# Side-chain requirements of a minibinder against a Paenibacillus thioredoxin

The starting design was a 64-residue helical minibinder, modelled with its first helix lying across a thiol-disulfide isomerase/thioredoxin from Paenibacillus.

Target sequence: MNRIDNQQQFQDEIAQDKYTIMKFDATWCPDCKNLDRFIGDIVSEHKDKSFFAVDSEQFDTLAEKYDVRGIPSLLVFRNGQKLDHLHSKFAKTPTQIREYLNKLAVSSAGK

Starting design: NNMTPEEEQDFREKSEIYDLIFYARRKYRRYLRDGRKESDRQEVISLLRQIMEKYEAFRRRKLQ

The two are predicted to dock like this:
């Protein structure tokens, strides 16, 4: 999963006319490390979407702007707008992530 | 899933505490960055209180 390197990149990626999933995490987060062990296979199942990791401490103004109150969180963007937010409570297991993303894939209109 | 119901509850409760710590760390950084405003300080204190309450509840459950 590619990481966000700067603020402009974040803005450019969320502006695309496709679903862009931003995974907010932190280097010290045990649940984030656990997620990293399985997320790659799940991401490969969703090629119609873009996925990026965002360090919540490096980009804490973004995490505050989008009300990220726990990690890991998955935030869904398209055309510059936040469309949905999978809160950290529901972003812990492979089943939770797969079910969430499959629901988005059904409604996907990627270009 | 091989976790017992108690193990699942432990995991959930620890994750909730961890998320509060994450959020409290952000609010404390804001307090320091934004001039140590009293309203920001009170928000941090409220979060620390919530963390302590959840930790105490977890500890009490484990002592049953």

All structures were predicted, and every binding outcome was computed from their interfaces rather than measured.

At the centre of the interface, binder F22 sat among target loop residues W28, S56, V68, R69, G70 and I71. Beside it, binder D19 lay against target G70 and hydrogen-bonded to S88 and the backbone of I71. Binder Y18 rested on target P30, while binder Y23 lay along target R69 and hydrogen-bonded to it. Toward the start of the helix, binder F11 met target K92, and binder S15 hydrogen-bonded to target D31.

At the other end, arginines faced an acidic surface. Binder R25, R29 and R30 formed salt bridges with target E57, D60 and E64, respectively. Binder R26 lay against target A63 and E64 and hydrogen-bonded to the backbone of V68.

Each mutant was built on the running best, initially the starting design, and compared with it.

## 1. Y23I+R25V

Introducing Y23I+R25V sharply lowered predicted binding. Binder Y23 had offered target R69 both a ring and a hydrogen bond, and binder R25 had paired with target E57. The mutant could not be placed reliably on the target. Isoleucine and valine side chains can make neither polar interaction, which may explain the loss, although their separate effects were unresolved.

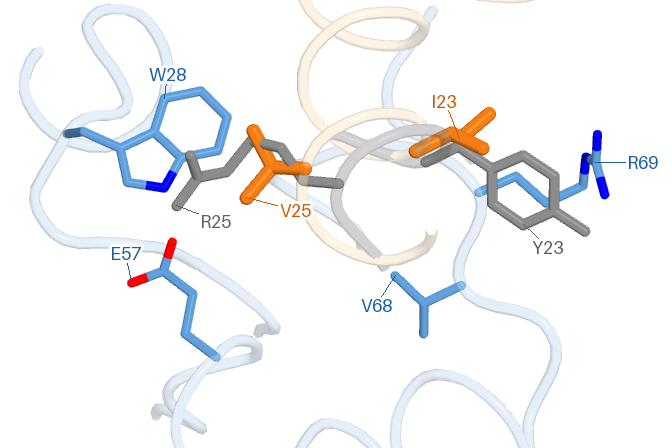
Y23I+R25V beside target W28, E57, V68 and R69, with old side chains in gray, new ones in orange and target residues in blue. These views use one predicted model apiece and draw its polar contacts as dashes; a bond that most other predictions lack is treated as absent in the text.

## 2. A24E

The A24E mutant gave a gain in predicted affinity and became the running best. Position 24 lay in the binder's first helix, but neither alanine nor glutamate made a lasting contact with the target, so the contacts did not explain the gain. An indirect effect on the helix, perhaps through neighbouring basic side chains, was one possibility.

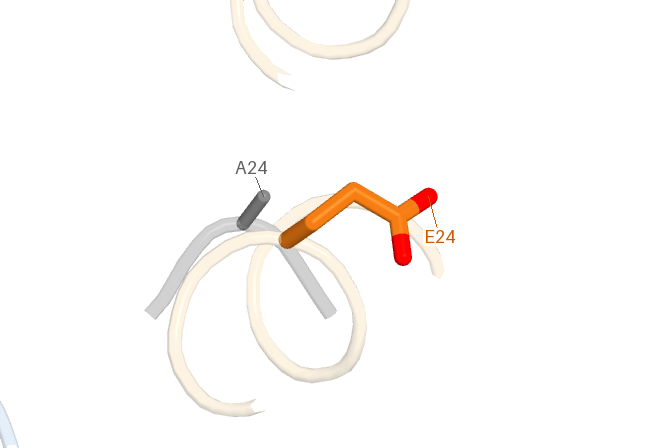
A24E on the binder, with no target residue near enough to be drawn.

## 3. R25Q+R29K

The R25Q+R29K mutant was compared with the running best, now carrying A24E, and its predicted binding was judged worse. Binder R25 had lain against target W28 and paired with E57, while binder R29 had bridged target E57 and D60. The replacements only grazed these partners.

Binder I21 also lost target W28, and new contacts from binder F11 to target D31 and binder R33 to target E64 did not compensate. Lysine kept the charge but not the salt bridges, suggesting that arginine's reach mattered here.

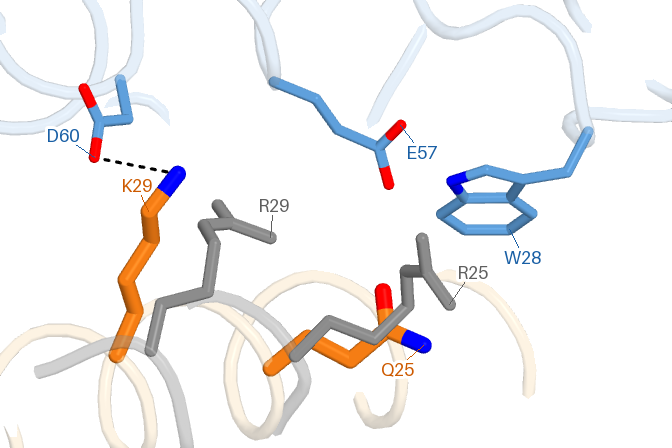
R25Q+R29K with target W28, E57 and D60.

## 4. I21W+Y23Q

The binder was altered by I21W+Y23Q, and its modelled grip was greatly loosened. Binder I21 had rested against target W28 and binder Y23 against target R69, but no dependable complex emerged for the mutant. The bulky indole may have crowded W28, or glutamine may have been a poor substitute for the flat ring along R69.

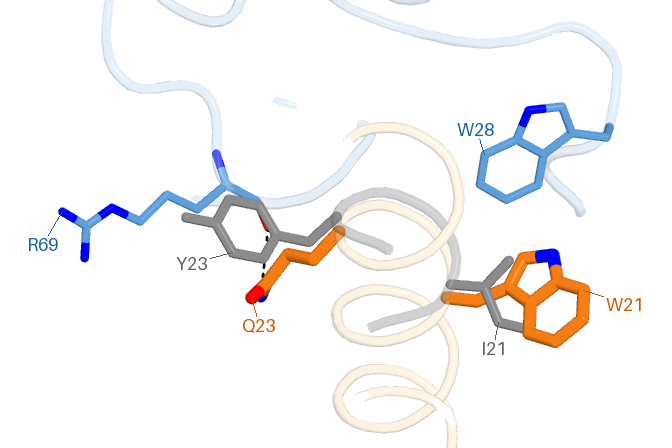
I21W+Y23Q next to target W28 and R69.

## 5. Y18Q+F22I

Introducing Y18Q+F22I lowered predicted binding by a wide margin. It removed the binder ring that covered target P30 and the one seated between target W28, S56 and the V68 to I71 loop. The mutant's position on the target was uncertain. Loss of close aromatic packing was a likely cause, though it could not be assigned to either change alone.

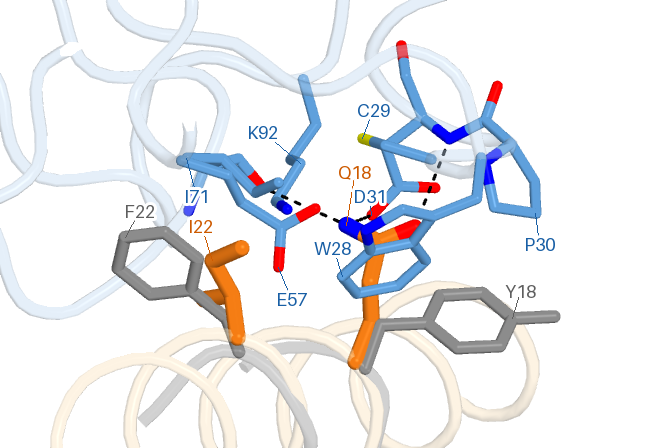
Y18Q+F22I among target W28, C29, P30, D31, E57, I71 and K92.

## 6. S15Y

The S15Y mutant showed a large loss of predicted affinity. Binder S15 had hydrogen-bonded to target D31, whereas the tyrosine lay against target K89 instead. Binder D19, a helical turn away, also lost its packing against target G70. The site appeared to suit a small hydrogen-bond donor, with a large ring disturbing the fit of its neighbour.

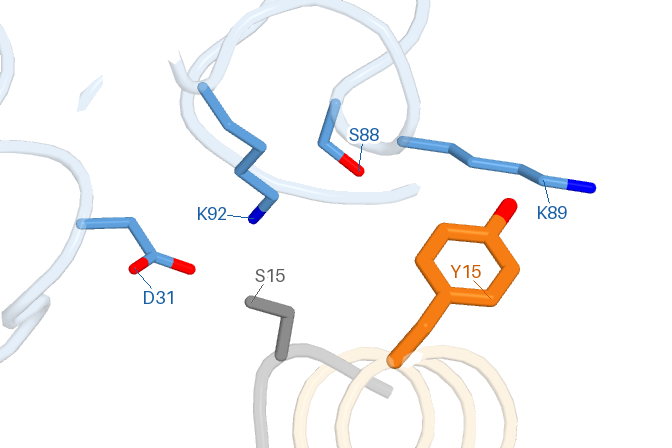
S15Y with target D31, S88, K89 and K92.

## 7. F11S+D19K

When F11S+D19K was assessed against the running best, its computed binding was worse. Serine at binder position 11 no longer reached target K92. Lysine at position 19 lay against target R69, giving up the aspartate's contact with G70 and its hydrogen bonds to I71 and S88.

Binder Y18 gained a contact with target W28, and binder Y23 a hydrogen bond to the backbone of target R69. These may have softened the loss, to which either change could have contributed.

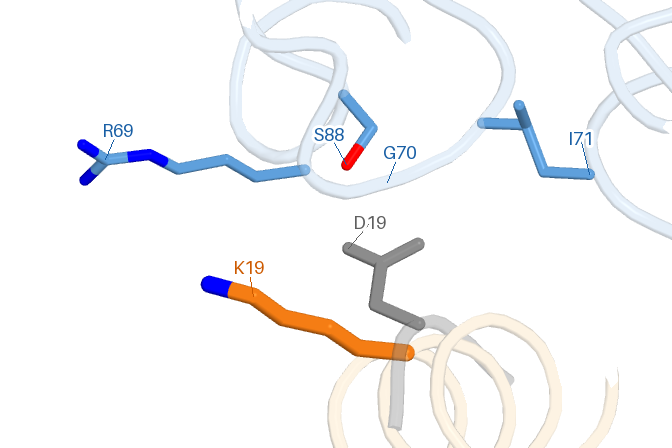
D19K beside target R69, G70, I71 and S88.

## 8. K27I+L63A

The binder was altered by K27I+L63A, which greatly tightened its predicted grip. Neither binder position 27, in the first helix, nor position 63, in the second, held a steady contact with the target before or after. Elsewhere, binder R29 gained packing against target D60, and binder R33 formed a salt bridge with target E64.

The changes may have adjusted how the helix met the acidic surface, but no direct contact explained the gain, and neither was tested alone. Both were carried forward with A24E.

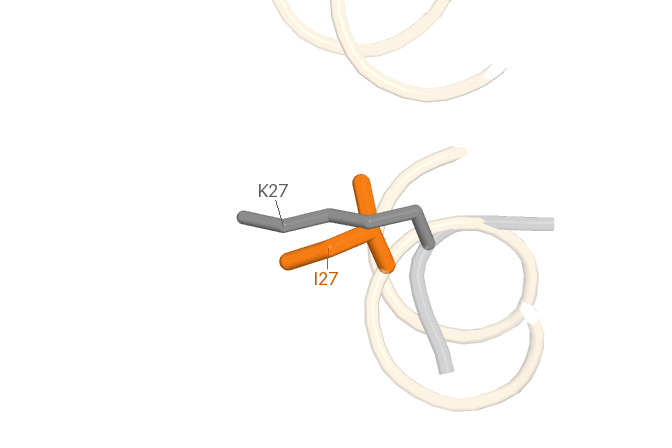
K27I on the binder, with no target residue within drawing range.

## 9. Y23W+R25A

Introducing Y23W+R25A markedly lowered predicted binding relative to the new running best. Tryptophan still lay against target R69, but alanine lost the contacts that binder R25 had made with target W28 and E57.

The disturbance spread along the helix. Binder R26 lost its salt bridge with target D67 while gaining a hydrogen bond to the backbone of target A63, and binder R29 and R33 each lost an interaction with target D60. This pattern pointed toward the missing arginine, without excluding a cost from tryptophan.

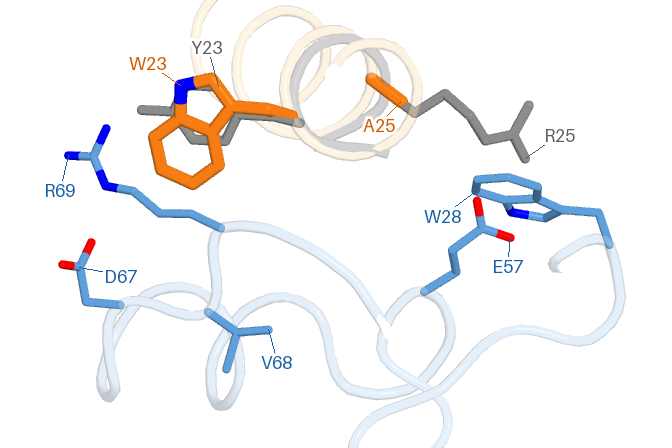
Y23W+R25A with target W28, E57, D67, V68 and R69.

## 10. R25L

The R25L mutant gave a large loss in predicted affinity. Binder R25 had both leaned on target W28 and formed a salt bridge with E57, whereas leucine merely brushed E57. This single change isolated the importance of position 25. A hydrophobic side chain was apparently no substitute for one long enough to run past the indole and deliver a positive charge to the carboxylate.

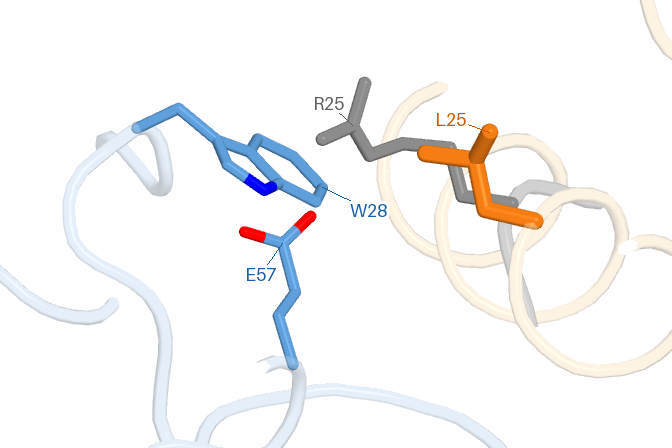
R25L next to target W28 and E57.

## 11. D19L+Y23H

The D19L+Y23H mutant was weighed against the running best, and its predicted binding was judged far worse. In the running best, binder D19 formed a salt bridge with target K92 in addition to its contacts with G70, I71 and S88, and binder Y23 lay along target R69. The mutant had no reliable placement. Leucine resembles aspartate in shape but lacks its polar chemistry, a plausible cause to which the smaller histidine ring may have added.

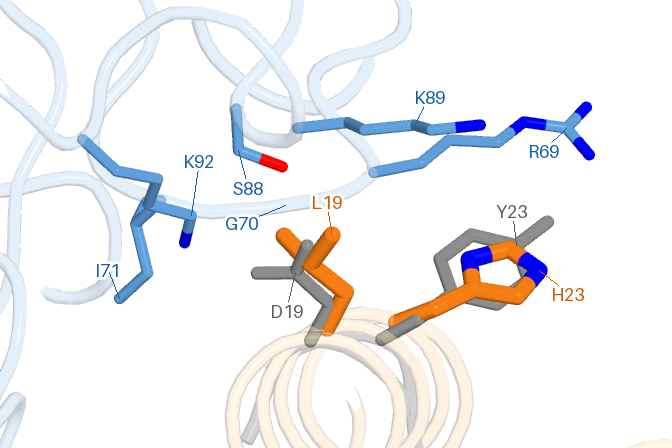
D19L+Y23H laid onto the earlier design's pose, with target R69, G70, I71, S88, K89 and K92.

## 12. F22L+R25E

Altering the binder by F22L+R25E severely loosened its modelled grip, and no convincing bound arrangement was obtained. Leucine removed the ring that had sat between target W28 and the loop around G70. Glutamate put a negative charge where binder R25 had paired with target E57. Since R25L alone had been very costly, the charge reversal might have sufficed, leaving the effect of F22L unknown.

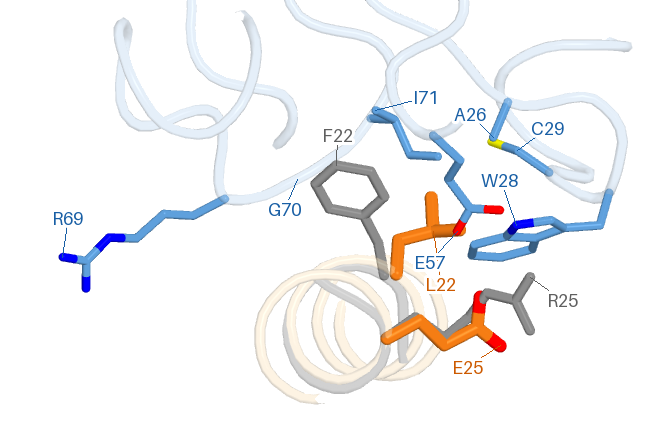
F22L+R25E superimposed on the earlier design's pose, with target A26, W28, C29, E57, R69, G70 and I71.

## 13. R26E+R30T

Introducing R26E+R30T steeply lowered predicted binding. Binder R26 had lain against target A63 and E64, paired with D67 and hydrogen-bonded to the backbone of V68, while binder R30 had only skimmed target E64. The mutant could not be positioned with confidence. Removing positive charges and adding a carboxylate opposite this acidic stretch probably caused repulsion.

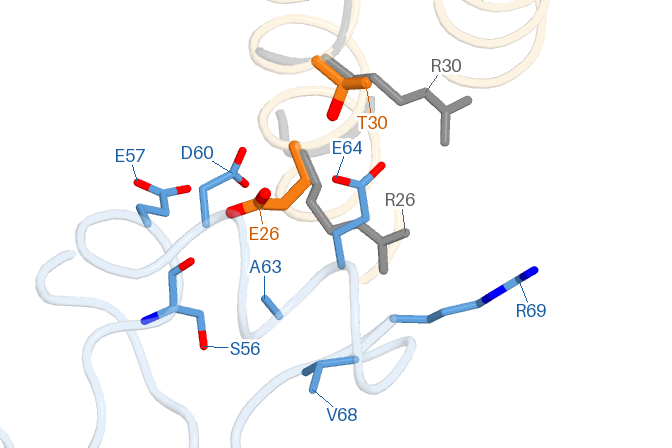
R26E+R30T laid onto the earlier design's pose, with target S56, E57, D60, A63, E64, V68 and R69.

## 14. D19Q

The D19Q mutant produced a large predicted affinity loss, with no trustworthy model of the complex. Glutamine can still form hydrogen bonds, but it is longer than aspartate and uncharged. The interactions of binder D19 with target S88, K92 and the backbone of I71 therefore seemed to depend on a short carboxylate. The contacts did not explain why the earlier mutant containing D19K, made on a different background, had lost less.

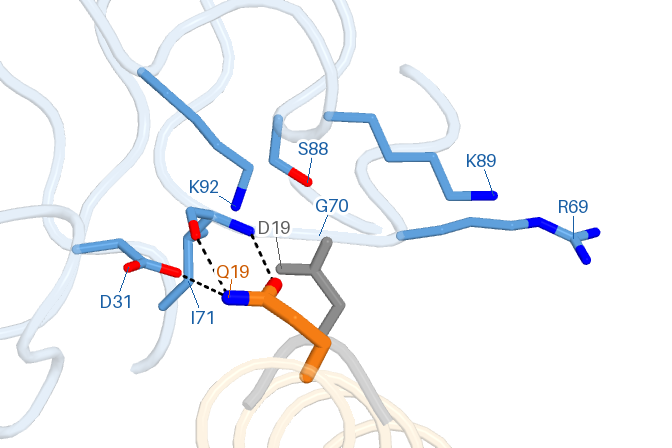
D19Q among target D31, R69, G70, I71, S88, K89 and K92.

## 15. D19Y+R26Y

Set against the running best, D19Y+R26Y was judged far worse in computed binding. Tyrosines replaced both the binder aspartate that engaged target I71, S88 and K92 and the arginine that reached target D67 and V68. Where the new rings would lie could not be established. Given the result for D19Q, losing the aspartate could have accounted for the outcome, so little could be inferred about R26Y.

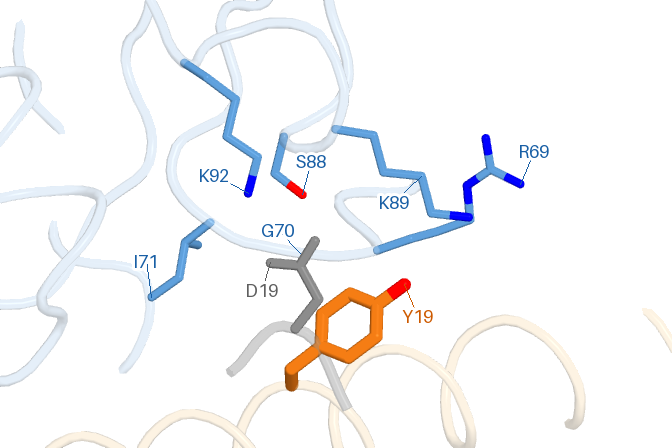
D19Y with target R69, G70, I71, S88, K89 and K92.

## 16. S15E+Y23D

The binder was altered by S15E+Y23D, and its predicted grip was much loosened. Binder E15 formed a salt bridge with target K92, but it also brought a negative charge close to target D31, the serine's former partner. Binder D23 made only glancing contact with target R69, despite their opposite charges.

Binder D19 meanwhile lost its hold on target G70, I71 and S88. As with S15Y, a larger residue at position 15 may have unsettled the aspartate, although loss of the tyrosine ring could also have mattered.

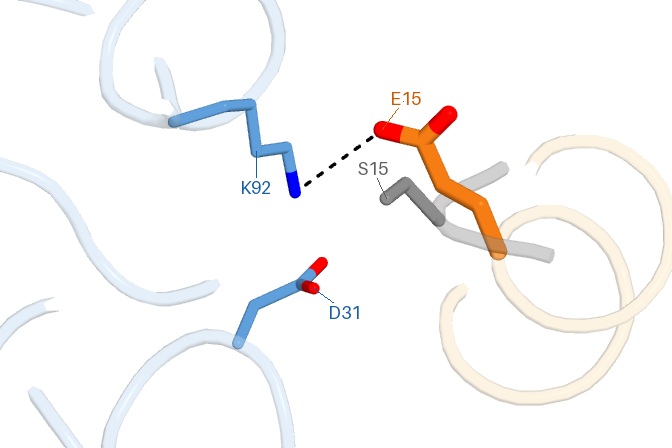
S15E beside target D31 and K92.

## 17. R26M

Introducing R26M left predicted binding about the same, and the change was not carried forward. Methionine preserved the packing against target A63 and E64 but made neither the salt bridge with D67 nor the hydrogen bond to V68. Binder position 26 thus seemed to contribute mainly through its aliphatic portion, in contrast to position 25.

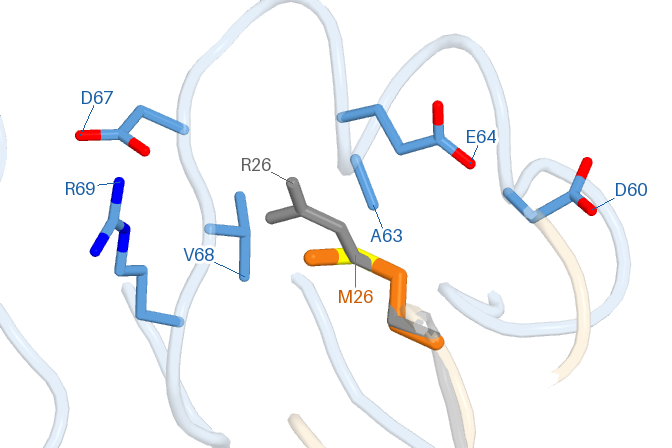
R26M with target D60, A63, E64, D67, V68 and R69.

## 18. F11Y+R26L

The F11Y+R26L mutant gave a gain in predicted affinity and became the running best. Binder Y11 kept the contact with target K92, while also packing against target D31 and hydrogen-bonding to it, as its added hydroxyl allowed. Binder L26 gave up the arginine's polar interactions and settled against target D60 and A63.

Binder Y23 gained a hydrogen bond to target R69, and binder R30 and R33 gained packing against target E64 and T61, respectively. Salt bridges from binder D19 to target K92 and binder R29 to target D60 were lost. Either the new hydroxyl or the compact leucine could have produced the net gain.

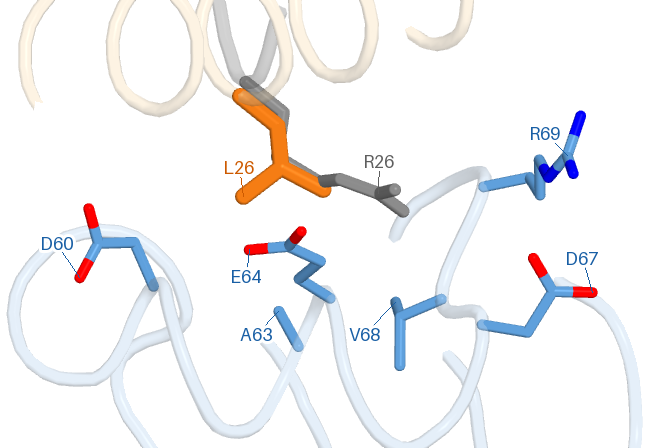
R26L beside target D60, A63, E64, D67, V68 and R69.

## The final design

The best design overall carried F11Y+A24E+R26L+K27I+L63A. Its predicted binding was far better than that of the start, and its interface was modelled with confidence.

Final sequence: NNMTPEEEQDYREKSEIYDLIFYERLIYRRYLRDGRKESDRQEVISLLRQIMEKYEAFRRRKAQ

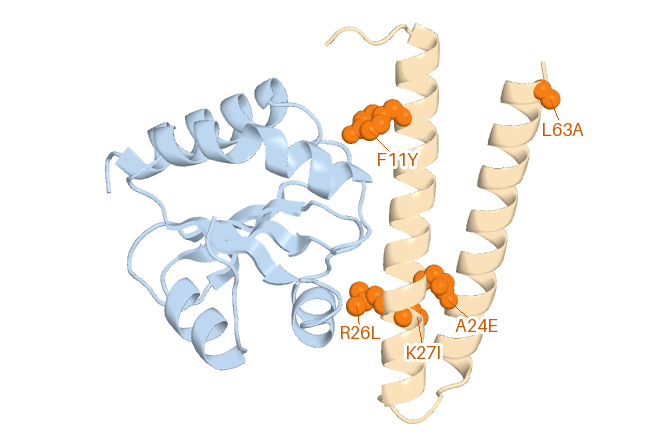
The whole final complex, with the target in pale blue, the binder in pale orange and side chains that differ from the start as orange spheres.

## What the target wants from a binder

The predictions favoured a helix presenting S15, D19 and R25, each of which was very costly to replace on its own. Position 15 suited a small donor for target D31. Position 19 suited a short carboxylate for target S88 and the I71 backbone, and position 25 a long cation for target E57.

Aromatic rings were favoured at binder position 18 over target P30, at 22 between target W28 and the V68 to I71 loop, and at 23 along target R69, although these were changed only in double mutants. Tyrosine at binder position 11 fitted against target D31 and K92. Position 26 accepted methionine or leucine against target A63, while binder arginines 29, 30 and 33 complemented the acidic surface formed by target E57, D60 and E64. Gains also came from changes with no steady target contact, namely A24E and the pair K27I+L63A.

The predictions argued against enlarging binder S15, replacing D19 even with a polar amide, or shortening and neutralising R25. With less certainty about the individual changes, they also disfavoured removing the central rings or placing acidic side chains opposite the target's carboxylates.